# Recognition of an Oxalicibacterium ferredoxin-type protein by a minibinder

The target was a 4Fe-4S ferredoxin-type domain-containing protein from Oxalicibacterium, possibly represented here by a single domain. Its binding site combined the face of an N-terminal helix with neighbouring strands and loops. All structures were modelled, and every gain, loss or preservation of binding was judged by computation rather than measured.

Target sequence: MNTLQYLENIRRAAMKTHRETYRGWPLQVTARLCSENKDCEDCHYCPLIVVTEQQSIGFRELEVCCDRGYCSVDECVNAGIALAHQFIDCRV

Starting minibinder, 93 residues: SRFPRMIIRKLKRAKTPEQLKLALAFIAELALRLYRAGRRGDVRRIARILAKDIPPDPGAPFTPEKAARLSAKGRRELLELLREIAEDIEANN

The predicted pose of the binder on its target:
Amino acid sequence: MNTLQYLENIRRAAMKTHRETYRGWPLQVTARLCSENKDCEDCHYCPLIVVTEQQSIGFRELEVCCDRGYCSVDECVNAGIALAHQFIDCRV
Amino acid sequence: SRFPRMIIRKLKRAKTPEQLKLALAFIAELALRLYRAGRRGDVRRIARILAKDIPPDPGAPFTPEKAARLSAKGRRELLELLREIAEDIEANN
């Protein structure tokens, strides 16, 4: 196993992915380590939030922005879910 | 804004295997950023320190139990290296 594969395996230990369908919209939230330091020093998890909008001729993936960090993987996932729901609610 | 300094604090404060797993995941993230920045020597040093205590296991997830294998010597060496990296980055800003 090479150096990068070794390190990537360790890095992945801080990730969690959640998938669901909300009001007909598939969504995916991935909790991962934040790219930048956040205001709270213990808030290292940042959500990557993607919702899928079905259109008459295919699908469109939309990223829901979140600049906040969260203190646990579970908090991060739950916050991402709430933001995705809010985003979908505002569009239906 | 000072990613290596934050990681140093996490490693110093890690008391449980779960806390240590998180600290090492942040160290791995830093190493990957250093690789993209062309600092391959630092990446190799980080990996060598870790691999002395934590053998590669490509078919298995990284667990708190594996993180807890990091020796007191390995922890000291990582802290020293991270401080050098932090100082070098700070000197170039």

The binder addressed the site mainly through its second and third helices and the loop that followed. Each trial mutated the current lead, initially the starting design, and was compared with it.

## 1. Leu32 to Phe

Changing Leu32 to Phe was predicted to make no real difference to binding. Leucine, in the binder's second helix, lay against target Glu8 and Arg11. The broader aromatic ring kept those neighbours and also reached Leu4 and Leu7. Binder Arg36, however, came close to the like-charged target Arg11, which may have offset the added contact. The lead was unchanged.

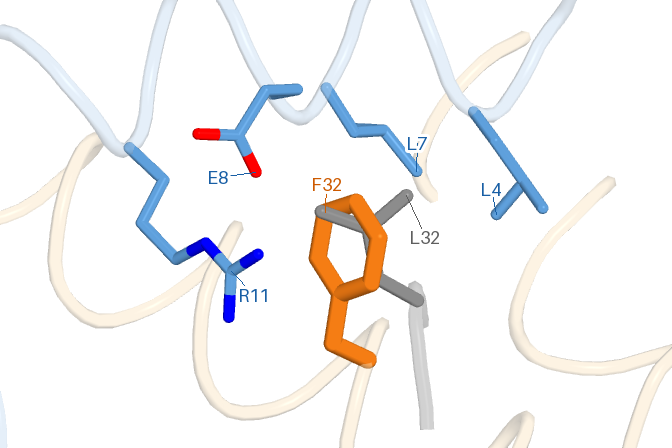
Leu32 to Phe beside target Leu4, Leu7, Glu8 and Arg11, with the old side chain gray, the new one orange and target residues blue. Only one of the repeated predictions is pictured each time, with dashes for its possible hydrogen bonds; some don't hold up in repeat predictions, and the text doesn't count them.

## 2. Ala25 to Met

Against the current lead, the Ala25 to Met variant was predicted to bind worse. The small alanine in the second helix only grazed target Ile10, Arg11, Ala14 and Leu33, whereas methionine settled against Ile10, Ala13 and Ala14. Extra nonpolar contact is often useful, so these contacts did not explain the decline. The mutation was dropped.

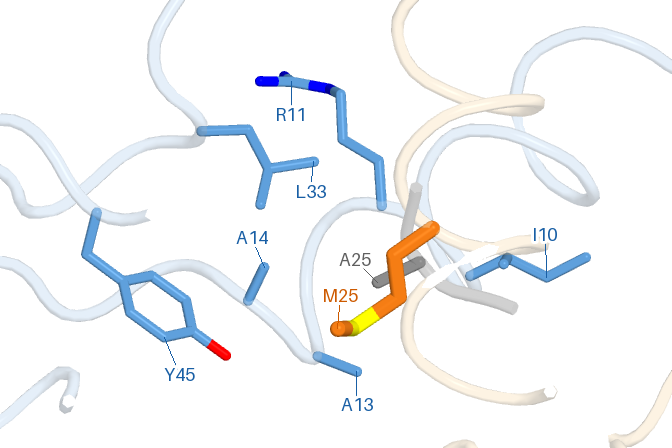
Ala25 to Met near target Ile10, Ala13, Ala14 and Leu33.

## 3. Leu24 to Phe and Val43 to Ile

With Leu24 changed to Phe and Val43 to Ile, predicted affinity was maintained. Position 24, in the second helix, hardly reached target Ile10 with either side chain. In the third helix, the longer isoleucine turned a glancing approach to target Thr3 and Leu7 into firm contact. Small gains appeared elsewhere, but the backbone of binder Leu50 lost its hydrogen bond to target Tyr6. Neither mutation was kept.

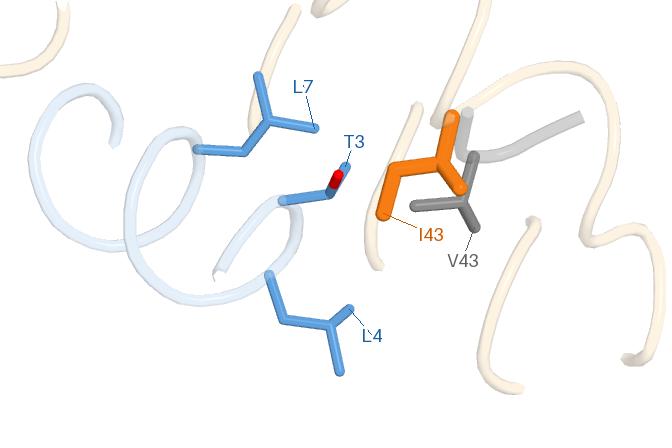
Val43 to Ile beside target Thr3, Leu4 and Leu7.

## 4. Leu22 to Ile

Introducing Leu22 to Ile was expected to leave binding about the same. This second-helix leucine brushed target Ala14, Leu33, His44 and Tyr45, and its isomer brushed only Ala14 and Tyr45. With such light contact in this design, there was probably little to lose. The lead stood.

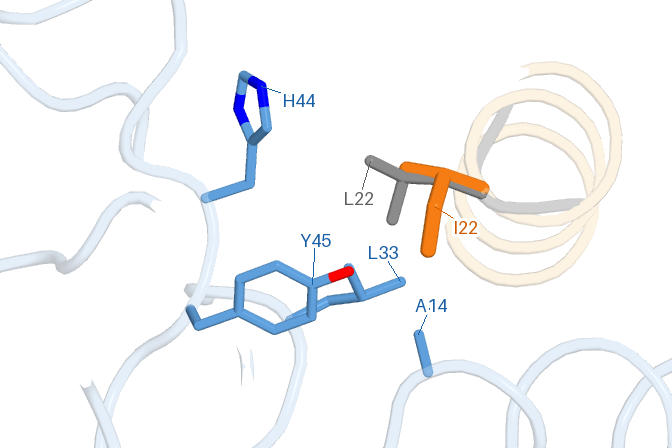
Leu22 to Ile near target Ala14, Leu33, His44 and Tyr45.

## 5. Ala47 to Met and Phe62 to Met

Relative to the current lead, Ala47 to Met together with Phe62 to Met bound worse in the prediction. Met47, in the third helix, pressed against target Thr3 and Tyr6, which alanine had only skirted. In the loop, Phe62 had covered target Ile10 and Ala13, but methionine retained only Ile10. The backbones of binder Leu50 and Ala51 also lost their hydrogen bonds to Tyr6. Crowding near that tyrosine or removal of the Phe62 ring could have been responsible, and both mutations were discarded.

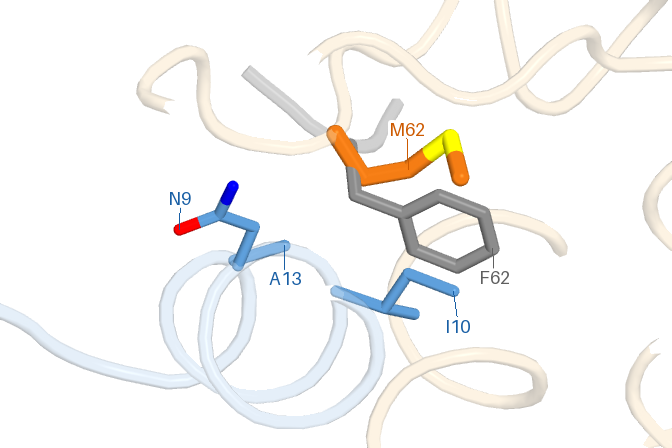
Phe62 to Met beside target Asn9, Ile10 and Ala13.

## 6. Ala28 to Glu and Leu32 to Ile

When Ala28 became Glu and Leu32 became Ile, predicted affinity worsened greatly. In the lead's second helix, Ala28 fitted against target Leu7, Ile10 and Arg11, and Leu32 against Glu8 and Arg11. The variant could not be placed reliably on the target, so its contacts were unknown. Forcing a larger, charged group into the alanine's mostly nonpolar niche was a plausible cause, although the isoleucine may have contributed. The pair was set aside.

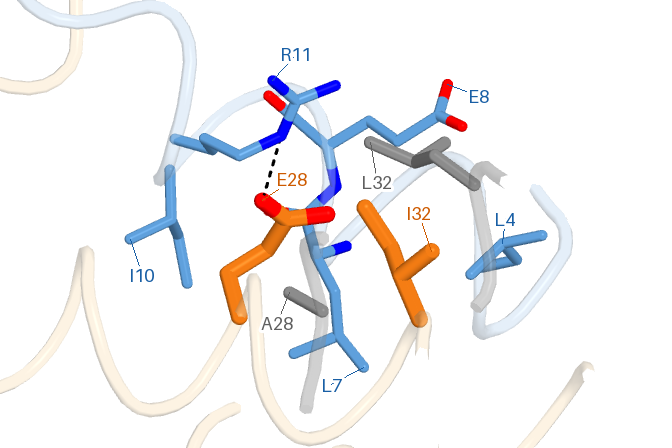
Ala28 to Glu and Leu32 to Ile with target Leu4, Leu7, Glu8, Ile10 and Arg11.

## 7. Leu50 to Asp

Mutating Leu50 to Asp was predicted to make binding far weaker. This third-helix leucine rested against target Tyr6 while its backbone hydrogen-bonded to the same residue. No dependable binding arrangement emerged for the variant. Aspartate is short, charged and costly to withdraw from water, so it probably could not replace a hydrocarbon surface beside the aromatic ring. Leucine was retained.

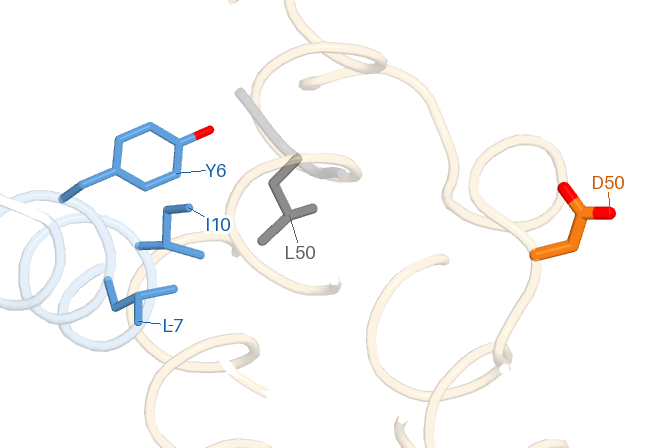
Leu50 to Asp near target Tyr6, Leu7 and Ile10, with the variant laid onto the earlier design's pose.

## 8. Leu50 to Ile

Compared with the current lead, Leu50 to Ile was predicted to bind about equally well. Isoleucine preserved the side-chain contact with target Tyr6, though the backbone hydrogen bond disappeared. Read alongside the aspartate result, this suggested that nonpolar character mattered more here than exact shape or that particular bond. The lead did not change.

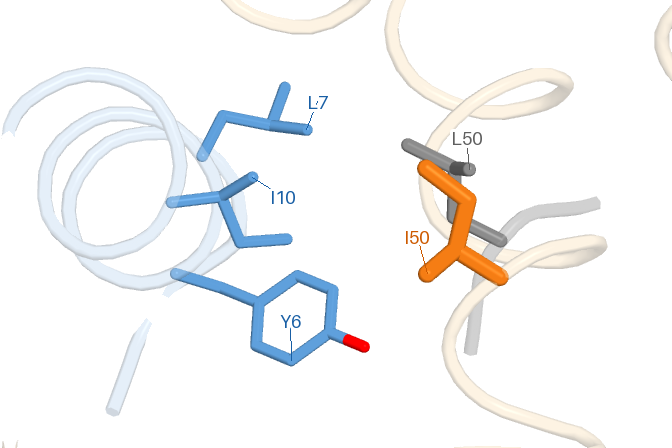
Leu50 to Ile beside target Tyr6, Leu7 and Ile10.

## 9. Arg33 to Gln, Pro58 to Phe and Ala60 to Ser

For Arg33 to Gln, Pro58 to Phe and Ala60 to Ser combined, computed affinity held roughly steady. In the second helix, glutamine gave up arginine's hydrogen bonds to the backbone of target Cys34 and Ser35. In the loop, Phe58 met target Gln5 and Tyr6 where proline had met Met1, and Ser60 preserved the backbone hydrogen bond to target Asn9. Binder Phe3 and Phe26 gained contact with target His44 and Tyr45, respectively, so gains may have balanced losses. None of the mutations was adopted.

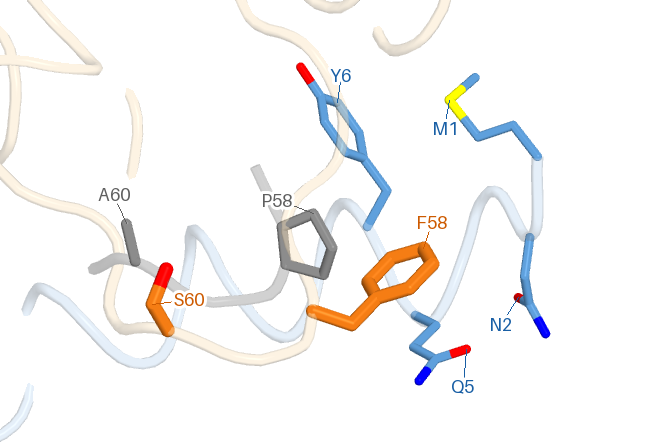
Pro58 to Phe and Ala60 to Ser with target Met1, Asn2, Gln5 and Tyr6.

## 10. Ala25 to Glu and Phe26 to Tyr

Adding Ala25 to Glu and Phe26 to Tyr was predicted to tighten binding. Where alanine had made only faint contact, glutamate lay along target Ala13, Ala14 and Leu33 and hydrogen-bonded to Tyr45 and the Ala14 backbone. Next to it in the second helix, Tyr26 kept phenylalanine's contacts with target Leu33 and His44 while adding hydrogen bonds to His44 and the Cys34 backbone. Binder Arg33 also formed a salt bridge with target Glu36.

Both new side chains offered a nonpolar body with a polar tip, which appeared to suit this mixed surface, though their contributions were not separated. The variant became the current lead.

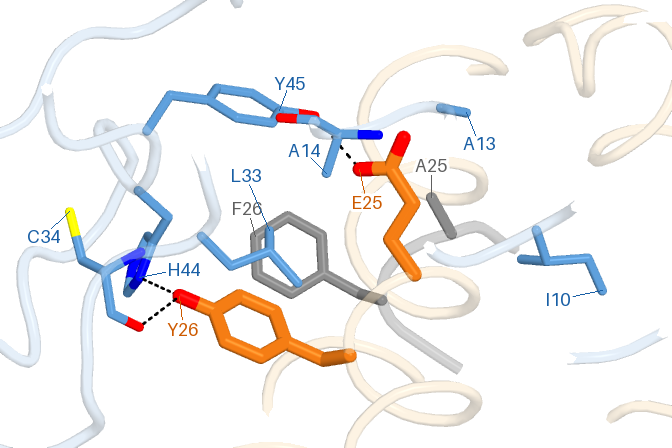
Ala25 to Glu and Phe26 to Tyr among target Ala13, Ala14, Leu33, Cys34, His44 and Tyr45.

## 11. Tyr35 to Asn

Versus the current lead, Tyr35 to Asn was expected to bind about as well. Both side chains touched target Leu4 from the second helix, and binder Ala31 gained contact with target Leu7. The aromatic ring therefore seemed dispensable, but the lead stayed as it was.

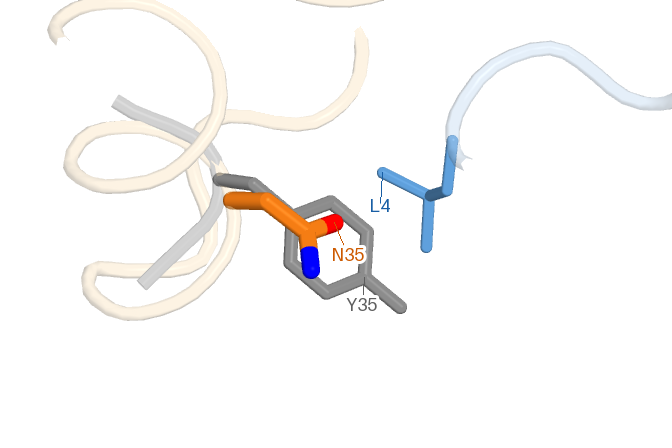
Tyr35 to Asn beside target Leu4.

## 12. Leu22 to Val

On changing Leu22 to Val, predicted affinity improved. In this lead Leu22 sat against target His44 and Tyr45, and the shorter valine did likewise. Hydrogen bonds from binder Glu25 to the target Ala14 backbone and from binder Tyr26 to target His44 were actually lost, so the contacts did not account for the gain. Val22 was carried forward in the new lead.

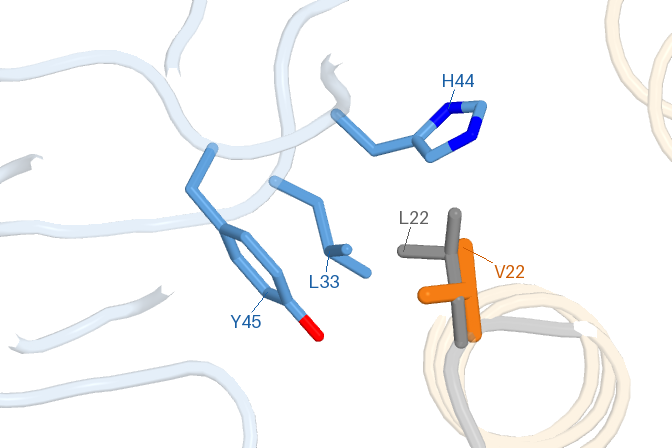
Leu22 to Val near target Leu33, His44 and Tyr45.

## 13. Glu25 to Met

Replacing Glu25 with Met was predicted to weaken binding. Methionine covered target Ile10, Ala13, Ala14, Leu33 and Tyr45, but could not reproduce glutamate's hydrogen bond to Tyr45. Contacts also shifted nearby: binder Val22 left Tyr45, binder Arg33 lost its salt bridge to target Glu36, and the first helix gained contact with target Asn37. The missing hydrogen bond may have mattered, but methionine had also fared worse than alanine, suggesting that it fitted poorly in its own right. Glutamate stayed.

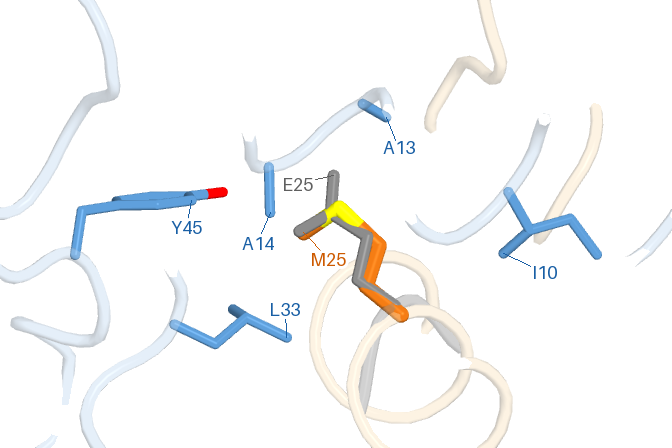
Glu25 to Met among target Ile10, Ala13, Ala14, Leu33 and Tyr45.

## 14. Glu25 to Met, Leu32 to Phe and Tyr35 to Asn

Against the current lead, the combination of Glu25 to Met, Leu32 to Phe and Tyr35 to Asn was computed to bind worse. Phe32 spread over target Leu4, Leu7, Glu8 and Arg11, where leucine had touched only Arg11, and Asn35 stayed against Leu4. Met25 again lacked the hydrogen bond to target Tyr45. Having been unfavorable alone, it was the likeliest cause, and a new salt bridge between binder Arg13 and target Glu41 did not compensate. The variant was not kept.

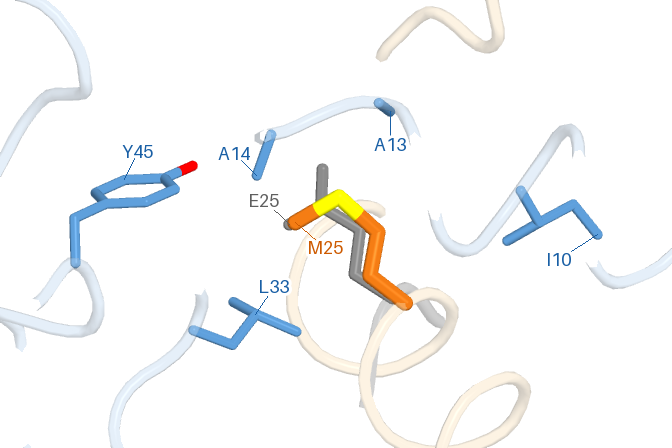
Glu25 to Met with target Ile10, Ala13, Ala14, Leu33 and Tyr45.

## 15. Glu18 to Lys, Leu32 to Phe and Tyr35 to Asn

With Glu18 changed to Lys, Leu32 to Phe and Tyr35 to Asn, modelled affinity improved. Glu18, in the second helix, had no stable target contact, and lysine only skimmed target Cys71. Phe32 again extended leucine's contact with target Arg11 to Leu4, Leu7 and Glu8, while Asn35 remained on Leu4. In the first helix, binder Met6 gained contact with target Asn37 and binder Lys10 hydrogen-bonded to it, although Arg33 lost its salt bridge to target Glu36.

The mutations at 32 and 35 had each seemed neutral in earlier leads. The charge reversal might have suited nearby acidic target residues, but it was not tested alone, so credit belonged to the combination. All three entered the current lead.

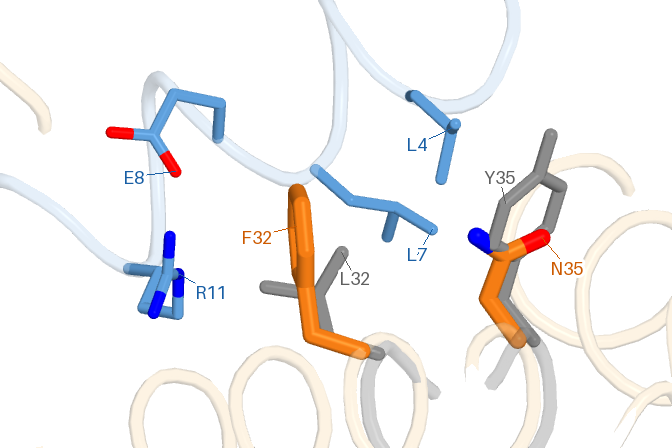
Leu32 to Phe and Tyr35 to Asn beside target Leu4, Leu7, Glu8 and Arg11.

## 16. Ala28 to Val, Phe32 to Leu and Ala60 to Val

Introducing Ala28 to Val, Phe32 to Leu and Ala60 to Val was predicted to make binding far weaker. Val28 met target Leu7 and Ile10 where alanine had met Ile10 and Arg11. Leu32 kept only Arg11 from the phenylalanine's broad footprint, and Val60 lost the loop's backbone hydrogen bond to target Asn9. The first helix let go of target Asn37, while binder Lys21 and Phe62 made new hydrogen bonds to the target. Branched valines replacing close-fitting alanines may have shifted the binder, but no single cause was isolated. The lead was retained.

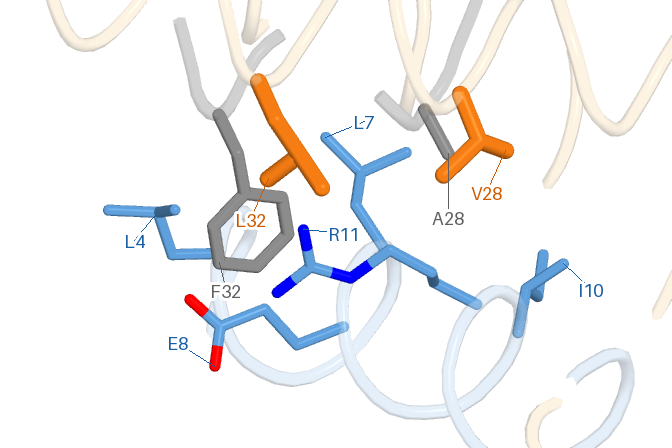
Phe32 to Leu and Ala28 to Val beside target Leu4, Leu7, Glu8, Ile10 and Arg11.

## The resulting design

The best design overall was the lead from trial 15, carrying Glu18 to Lys, Leu22 to Val, Ala25 to Glu, Phe26 to Tyr, Leu32 to Phe and Tyr35 to Asn. It was predicted to bind far better than the starting design, and its interface was modelled with confidence.

Final sequence: SRFPRMIIRKLKRAKTPKQLKVALEYIAELAFRLNRAGRRGDVRRIARILAKDIPPDPGAPFTPEKAARLSAKGRRELLELLREIAEDIEANN

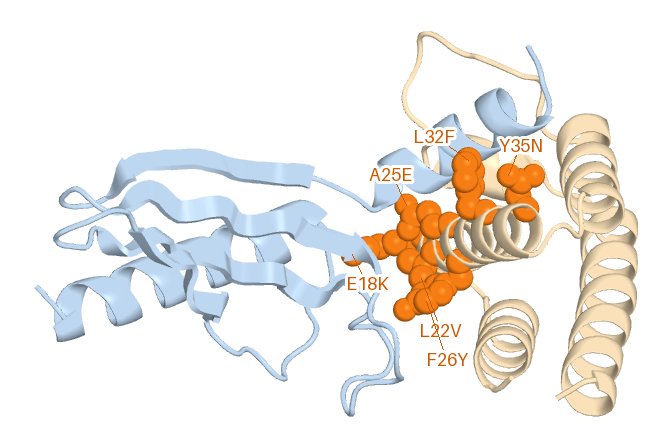
The final complex, with the target pale blue, the binder pale orange and side chains that differ from the start shown as orange spheres.

## What the predictions favored

Along the target's N-terminal helix, the predictions favored close, largely nonpolar contact. Binder Ala28 fitted against target Ile10 and Arg11, and Phe62 covered Ile10 and Ala13, while Glu29 formed a salt bridge with Arg11. Position 32 accepted leucine or phenylalanine, and position 35 tyrosine or asparagine. Target Tyr6 was best served by leucine or isoleucine at binder position 50, with nearby backbone hydrogen bonds. The backbone of binder Ala60 secured target Asn9.

Toward the target's strands and loops, the predictions favored side chains that combined close contact with hydrogen bonding. Binder Glu25 reached target Tyr45, Tyr26 lay against Leu33 and His44 while bonding to the Cys34 backbone, and Lys10 engaged Asn37 and His44. A compact valine was preferred to leucine at position 22.

The clearest choices to avoid were aspartate at binder position 50 and methionine at 25. Enlarging Ala28, placing valine at 60, and introducing methionine at 47 or 62 also accompanied weaker predicted binding, though only in combinations. A larger area of contact did not by itself ensure a better prediction.